# Designing a minibinder for a SpoVT-AbrB domain protein

The target is a bacterial SpoVT-AbrB domain-containing protein.

Target sequence: MSNIVVTSTGFRKFHAEINEGDNKDRRYDVTVPEELIRELKLTEDDLAKVVHQSFTFLLEREPTSSIMPQFSLDVISRYFPDYMETLRKRI

Starting minibinder: SYAFLYMFLAELESFLKKAGLTSGEVKRDVERLARALEDEDDEEAKRLFDEIMRKYGGRLEDEEVSALKVNMKGLLEYQRKEREKRRRRQ

A model of the two together, with the target as the first chain:
């Protein structure tokens, strides 16, 4: 079971650390783009939860090794077209 | 899985588009890089990525260029490890 820790690193920027038990932690830096915030009607206080749910979504589909280290969350929907709808249901 | 590859290309295209770099020449450069990555031709992919950074990187934000370089390195390493796994199963 993966443990996902999300911390703010700046304006709409977050660090995610994923621990998979015996494996080394993997680290990611992400940005929450304004379009995603507008579309989901998020406040600044919602963003860490959205990042957490985004990594939950990715790990249901991909191992940590196949997730690139630095990205804006909007690129997820370009490979996984159900990302936004799934997020809506979970937030 | 191709998730890393295609999310990387999506990010590259997004940064280039944001910078107004949408000409046919830019599209062909990205397509050549995409093909080299799909073919897992590491040396050609490195050459083509470096060329894209030389031609267009000055139009991108420093943070965007840094992210692309980190991601390109990670993608090549990921692909190398996946190739090693496939070789052991053959």
């Amino acid at each position: 079971m993966s443990n996902i820790v999300v911390t703010s690193t700046g304006f709409r920027k977050f660090h995610a650390e994923i621990n998979e038990g015996d494996n080394k932690d993997r680290r990611y830096d992400v940005t929450v783009p304004e379009e995603l915030i507008r579309e989901l009607k998020l406040t600044e206080d919602d963003l860490a939860k959205v990042v957490h749910q985004s990594f939950t979504f990715l790990l249901e589909r991909e191992p940590t090794s196949s997730i690139m280290p630095q990205f804006s969350l909007d690129v997820i929907s370009r490979y996984f077209p159900d990302y936004m709808e799934t997020l809506r249901k979970r937030i | 899985s191709y998730a890393f590859l295609y999310m990387f290309l999506a990010e590259l295209e997004s940064f280039l588009k944001k910078a107004g770099l949408t000409s046919g020449e830019v599209k062909r450069d990205v397509e050549r890089l995409a093909r080299a990555l799909e073919d897992e031709d590491d040396e050609e992919a490195k050459r083509l990525f470096d060329e894209i950074m030389r031609k267009y990187g000055g139009r991108l934000e420093d943070e965007e260029v840094s992210a692309l370089k980190v991601n390109m390195k990670g993608l090549l390493e990921y692909q190398r490890k996946e190739r090693e796994k496939r070789r052991r199963r053959q």

Every structure and every shift in binding here is computed, not measured.

## 1. A3Q, Y6F and Y78H

In the binder's first helix, A3 rests against target E62 and Y79, and Y6 against Y79. In its fourth helix, Y78 meets target S65 and S66. Is the A3Q, Y6F, Y78H variant worse at binding than the starting design, our first reference?

Yes, it is predicted to be far worse. No reliable bound structure emerges, and no single change can be blamed.

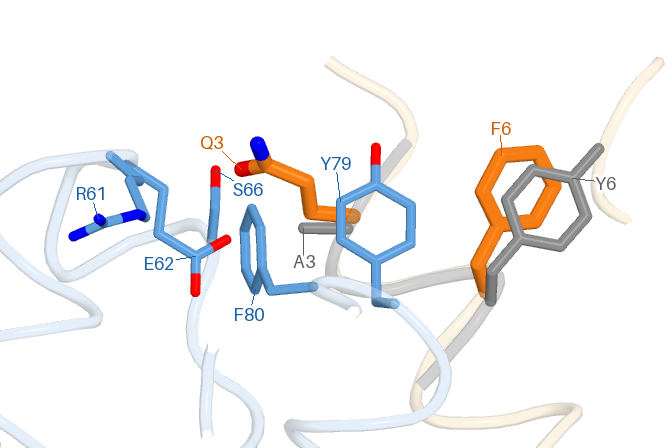
A3Q and Y6F near target E62 and Y79, with old side chains gray, new ones orange and target residues blue. In every panel, a dashed line is a polar contact in that particular model; the text counts only contacts that most of the models share.

## 2. A10E

Binder A10, in helix 1, touches target R78. Does A10E improve affinity?

No, predicted affinity drops sharply. The glutamate forms a salt bridge with R78 and reaches target V75, so the contacts don't explain the loss. Perhaps stripping water from a charge beside nonpolar V75 costs more than the bridge repays.

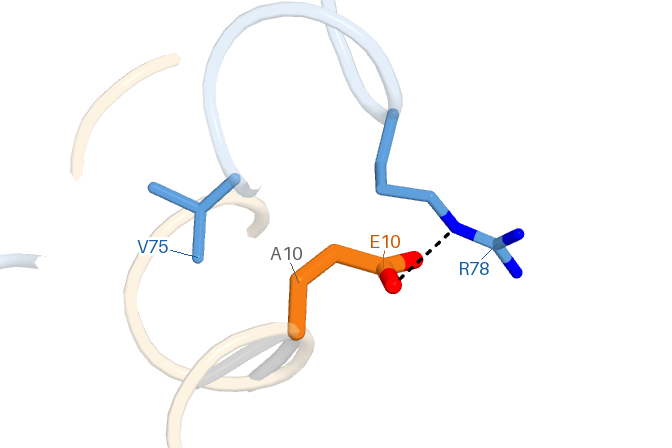
A10E with target V75 and R78.

## 3. M7L

Binder M7 extends from helix 1 into a hydrophobic patch of target M68, F71, V75 and I76. Would the M7L variant bind less well?

Yes, much less well in the prediction. Leucine keeps M68 and V75 and adds target Y79, but loses F71 and I76. Its shorter, branched side chain probably can't reach as deep.

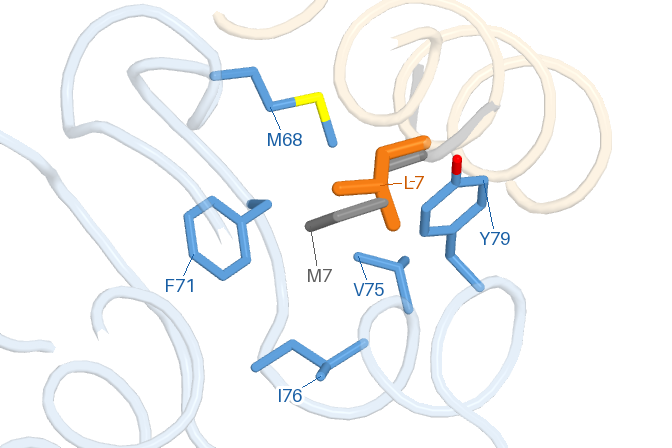
M7L among target M68, F71, V75, I76 and Y79.

## 4. S14M

Binder S14, further along helix 1, makes no lasting contact with the target. How does S14M look for binding?

Promising: predicted binding improves, and this design becomes the reference. Methionine lies against target V75 and R78, likely covering nonpolar surface that serine is too short to reach.

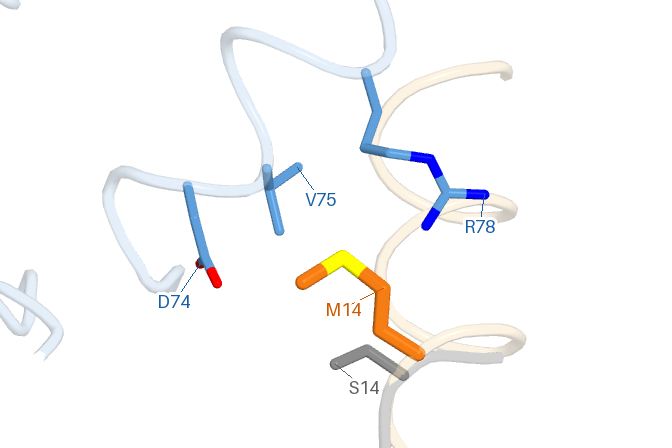
S14M beside target D74, V75 and R78.

## 5. F4A, M7L and K17A

In helix 1, binder F4 lies along target S66, M68 and P69, with a hydrogen bond between its backbone and that of S66. Binder M7 fills the hydrophobic patch, while K17 has no stable partner on the target. Do F4A, M7L and K17A improve complementarity?

No, predicted binding worsens greatly, with no trustworthy placement of the binder. Altering two hydrophobic anchors at once is a plausible cause.

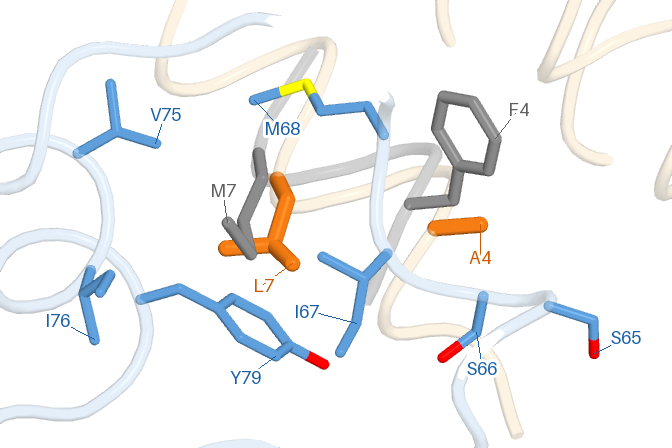
M7L and F4A near target S66, M68 and V75.

## 6. Y2K, F4A and M7L

Binder Y2, in the opening loop, only grazes target Y79, while F4 and M7 both grip target M68 and its surroundings. Is the Y2K, F4A, M7L variant worse than the reference?

Yes, far worse by prediction. Alanine keeps only target S66, without the backbone hydrogen bond, and leucine keeps only V75 and Y79. Neither holds M68, which may account for the loss.

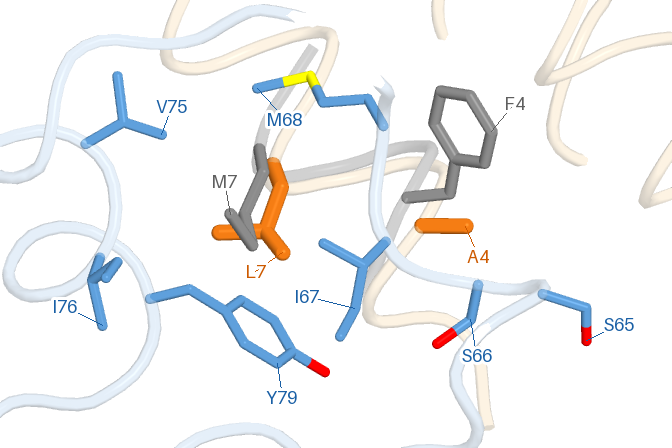
M7L and F4A with target S66, M68, V75 and Y79.

## 7. M7L, E11Q and G74S

Binder M7 and E11, a turn apart in helix 1, both touch target M68. Binder G74, in helix 4, has no regular contact. Do M7L, E11Q and G74S raise affinity?

No, predicted affinity is steady, and the reference stays. Leucine again misses target F71 and I76, but glutamine hydrogen-bonds to the backbone of target Q70. Serine meets target P69 as binder F4 lets go of it. The new contacts may offset leucine's cost.

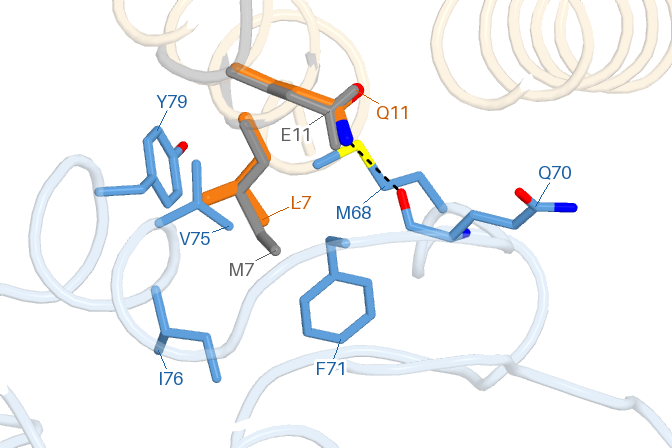
M7L and E11Q near target M68, Q70 and F71.

## 8. Y2K

Binder Y2 just brushes target Y79. Would Y2K alone bind less well?

No, it is expected to bind about as well, and it isn't kept. Lysine makes the same glancing contact, suggesting that this side chain contributes little.

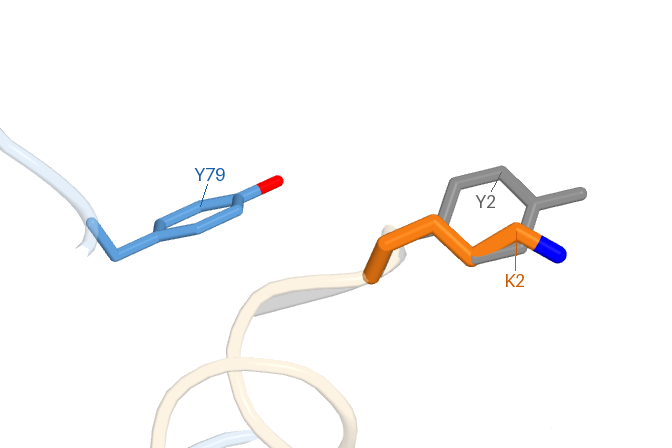
Y2K beside target Y79.

## 9. Y2K, E11Q and F15M

Binder Y2 skims target Y79, E11 leans on target M68, and F15, in helix 1, has no consistent target contact. How do Y2K, E11Q and F15M look together?

Encouraging: computed binding improves, and all three enter the reference. Lysine still only skims Y79, and methionine finds no partner. Glutamine keeps M68 and bonds to the backbone of target Q70. Unlike glutamate, its neutral amide can donate a hydrogen bond, making it a plausible contributor, though it is never tested alone.

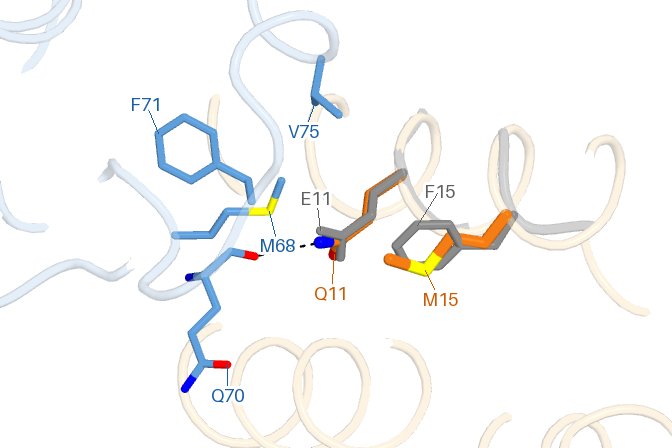
E11Q and F15M near target M68, Q70, F71 and V75.

## 10. F4L

Binder F4 now spans the target loop from S66 to P69, retaining its backbone bond to S66. Does F4L improve the fit?

No, modelled binding worsens. Leucine loses P69 and the backbone bond. Binder F8 settles against target M68, but binder M7 slips off it, and binder Y78 leaves target S66. The broad aromatic ring probably helps seat the helix against this loop.

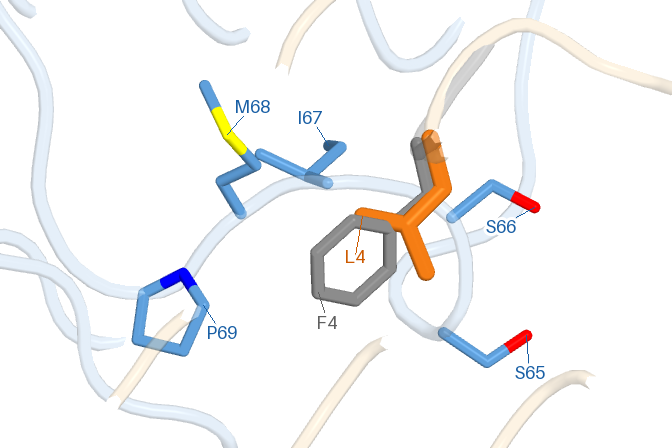
F4L against the target loop from S65 to P69.

## 11. K2Y

Binder K2 hardly reaches target Y79. Is the K2Y variant, which restores the tyrosine, worse at binding?

No, it is predicted to be equivalent, and lysine stays. The contact remains marginal, which suggests trial 9's gain comes from E11Q, F15M or both.

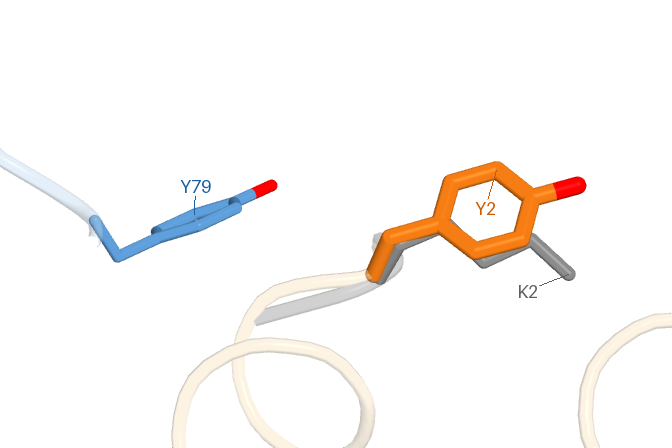
K2Y beside target Y79.

## 12. A3K, F8M and Q11M

In helix 1, binder A3 sits against target E62 and Y79, F8 grazes target M68, and Q11 touches M68 while bonding to target Q70's backbone. Do A3K, F8M and Q11M improve affinity?

No, predicted affinity falls steeply. Lysine adds target F80, M8 still grazes M68, and M11 adds target F71. But methionine can't replace glutamine's hydrogen bond, and binder F4 loses its bond to target S66. Those losses may outweigh the extra packing.

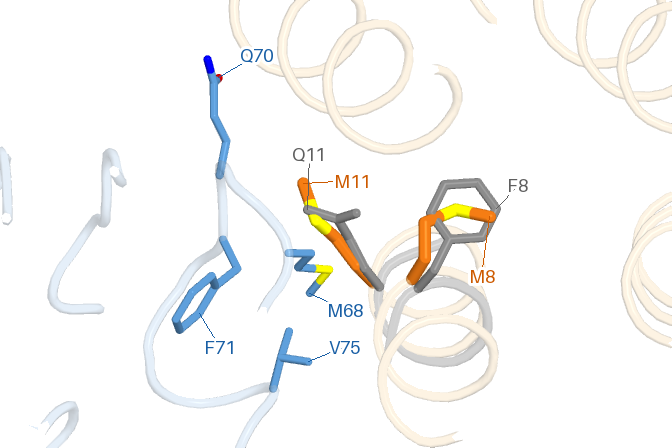
Q11M and F8M near target M68, Q70 and F71.

## 13. A3V

Binder A3 nestles against target E62 and Y79. Would the A3V variant bind less well?

No, about as well in the model, so alanine stays. Valine keeps both partners and adds target F80. There seems to be room for a compact nonpolar side chain, but no reward.

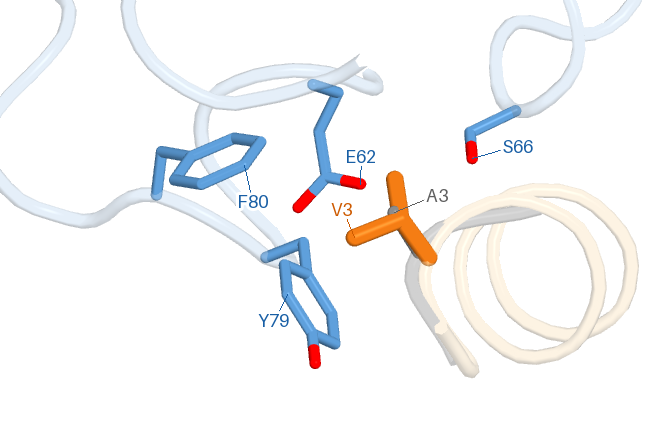
A3V with target E62, Y79 and F80.

## 14. Y6F, A67Y and N71D

Binder Y6 rests on target Y79. In helix 4, binder A67 brushes target Q70, while N71 touches target M68 and bonds to Q70's backbone. How do Y6F, A67Y and N71D look?

Unremarkable: predicted binding is unchanged, and none is kept. Phenylalanine adds target R78, tyrosine meets target Q70 and F71 and hydrogen-bonds to T31, and aspartate retains the backbone bond. Binder Q11 gains contacts too. Why all this brings no benefit is unclear.

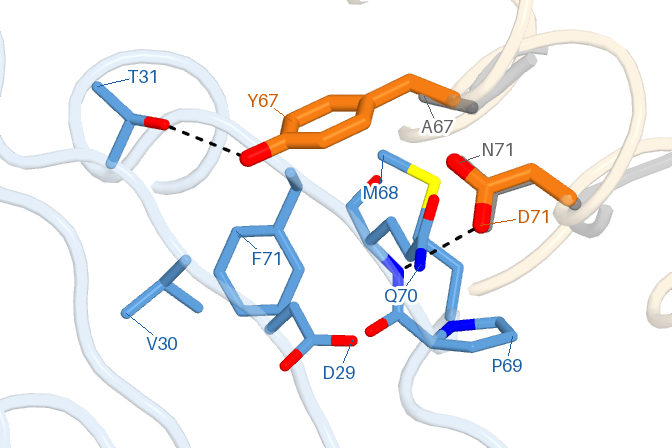
N71D and A67Y near target T31, M68, Q70 and F71.

## 15. F4M, F8M and E63D

Binder F4 covers the target's S66 to P69 loop, F8 skims target M68, and E63, in helix 4, forms a salt bridge with target K13. Do F4M, F8M and E63D improve complementarity?

No, computed binding worsens. Aspartate preserves the bridge and M8 moves onto M68, but M4 loses P69 and the backbone bond to S66. This echoes F4L, making the missing ring the leading suspect.

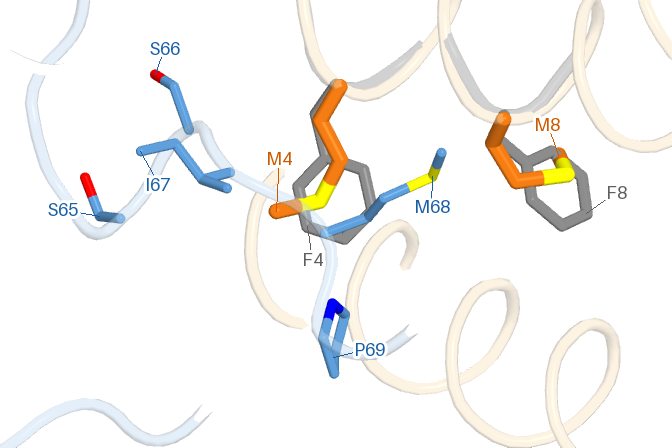
F4M and F8M along target S65 to P69.

## 16. A3R

Binder A3 lies next to target Y79 and the acidic E62. Is the A3R variant worse than the reference?

Yes, it is predicted to be far worse. Arginine reaches target F80 and bonds to the backbone of target R61, but forms no salt bridge with E62. Binder S1 and F4 lose their hydrogen bonds to target E62 and S66. A long side chain probably dislodges this end of the helix, which would also fit the variants carrying A3Q and A3K.

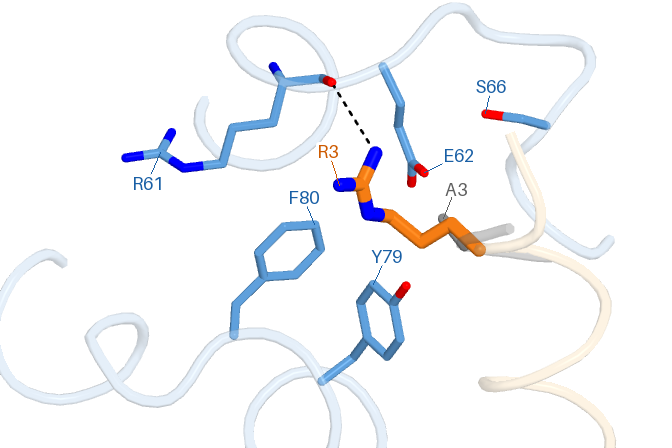
A3R among target R61, E62, S66, Y79 and F80.

## 17. F8Y

Binder F8 makes only light contact with target M68. Does F8Y improve affinity?

No, predicted affinity holds steady, and phenylalanine stays. Tyrosine sits more firmly on M68, but its hydroxyl finds no hydrogen-bond partner on the target, so it probably adds little.

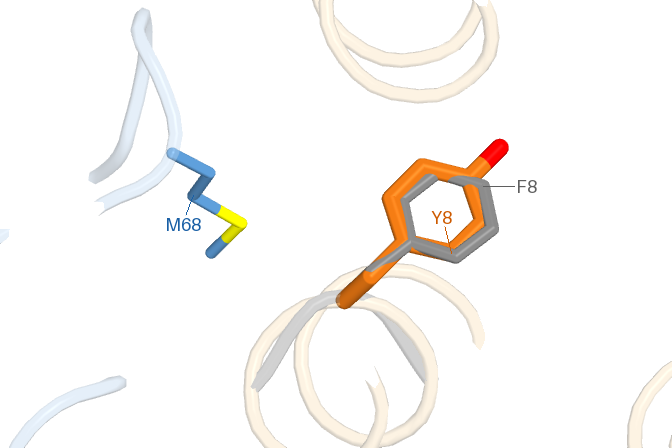
F8Y beside target M68.

## What this target wants

The best design comes from trial 9 and carries Y2K, E11Q, S14M and F15M. It is predicted to bind better than the start, with a confidently modelled interface.

Final sequence: SKAFLYMFLAQLEMMLKKAGLTSGEVKRDVERLARALEDEDDEEAKRLFDEIMRKYGGRLEDEEVSALKVNMKGLLEYQRKEREKRRRRQ

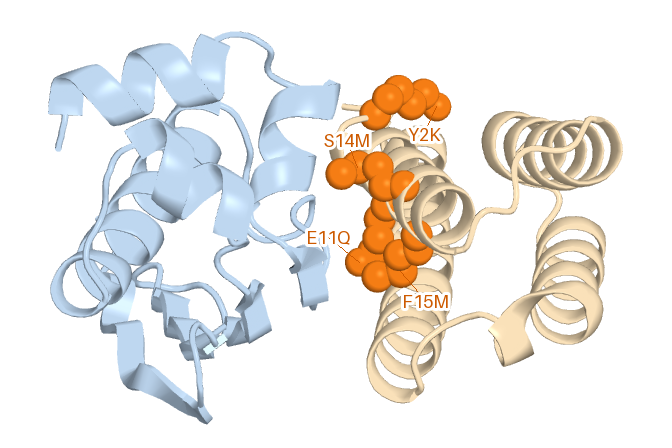
The final complex, with the target pale blue, the binder pale orange and the changed side chains as orange spheres.

The predictions favor a hydrophobic stripe along binder helix 1: aromatic F4 on the target's S66 to P69 loop, flexible M7 among target M68, V75, I76 and Y79, and M14 over target D74, V75 and R78. They favor a small residue at binder position 3, alanine over glutamate at 10 and, less certainly, glutamine at 11 to bond with target Q70's backbone. Binder positions 2 and 8 look more forgiving.

Around this stripe, the model retains salt bridges from binder E13 to target R78 and binder E63 to target K13, plus binder N71's bond to target Q70, though their individual worth is untested.

The predictions argue against long side chains at binder position 3, removing the ring at 4, leucine alone at 7 and glutamate at 10. Extra contacts offer no guarantee, especially when they displace existing ones.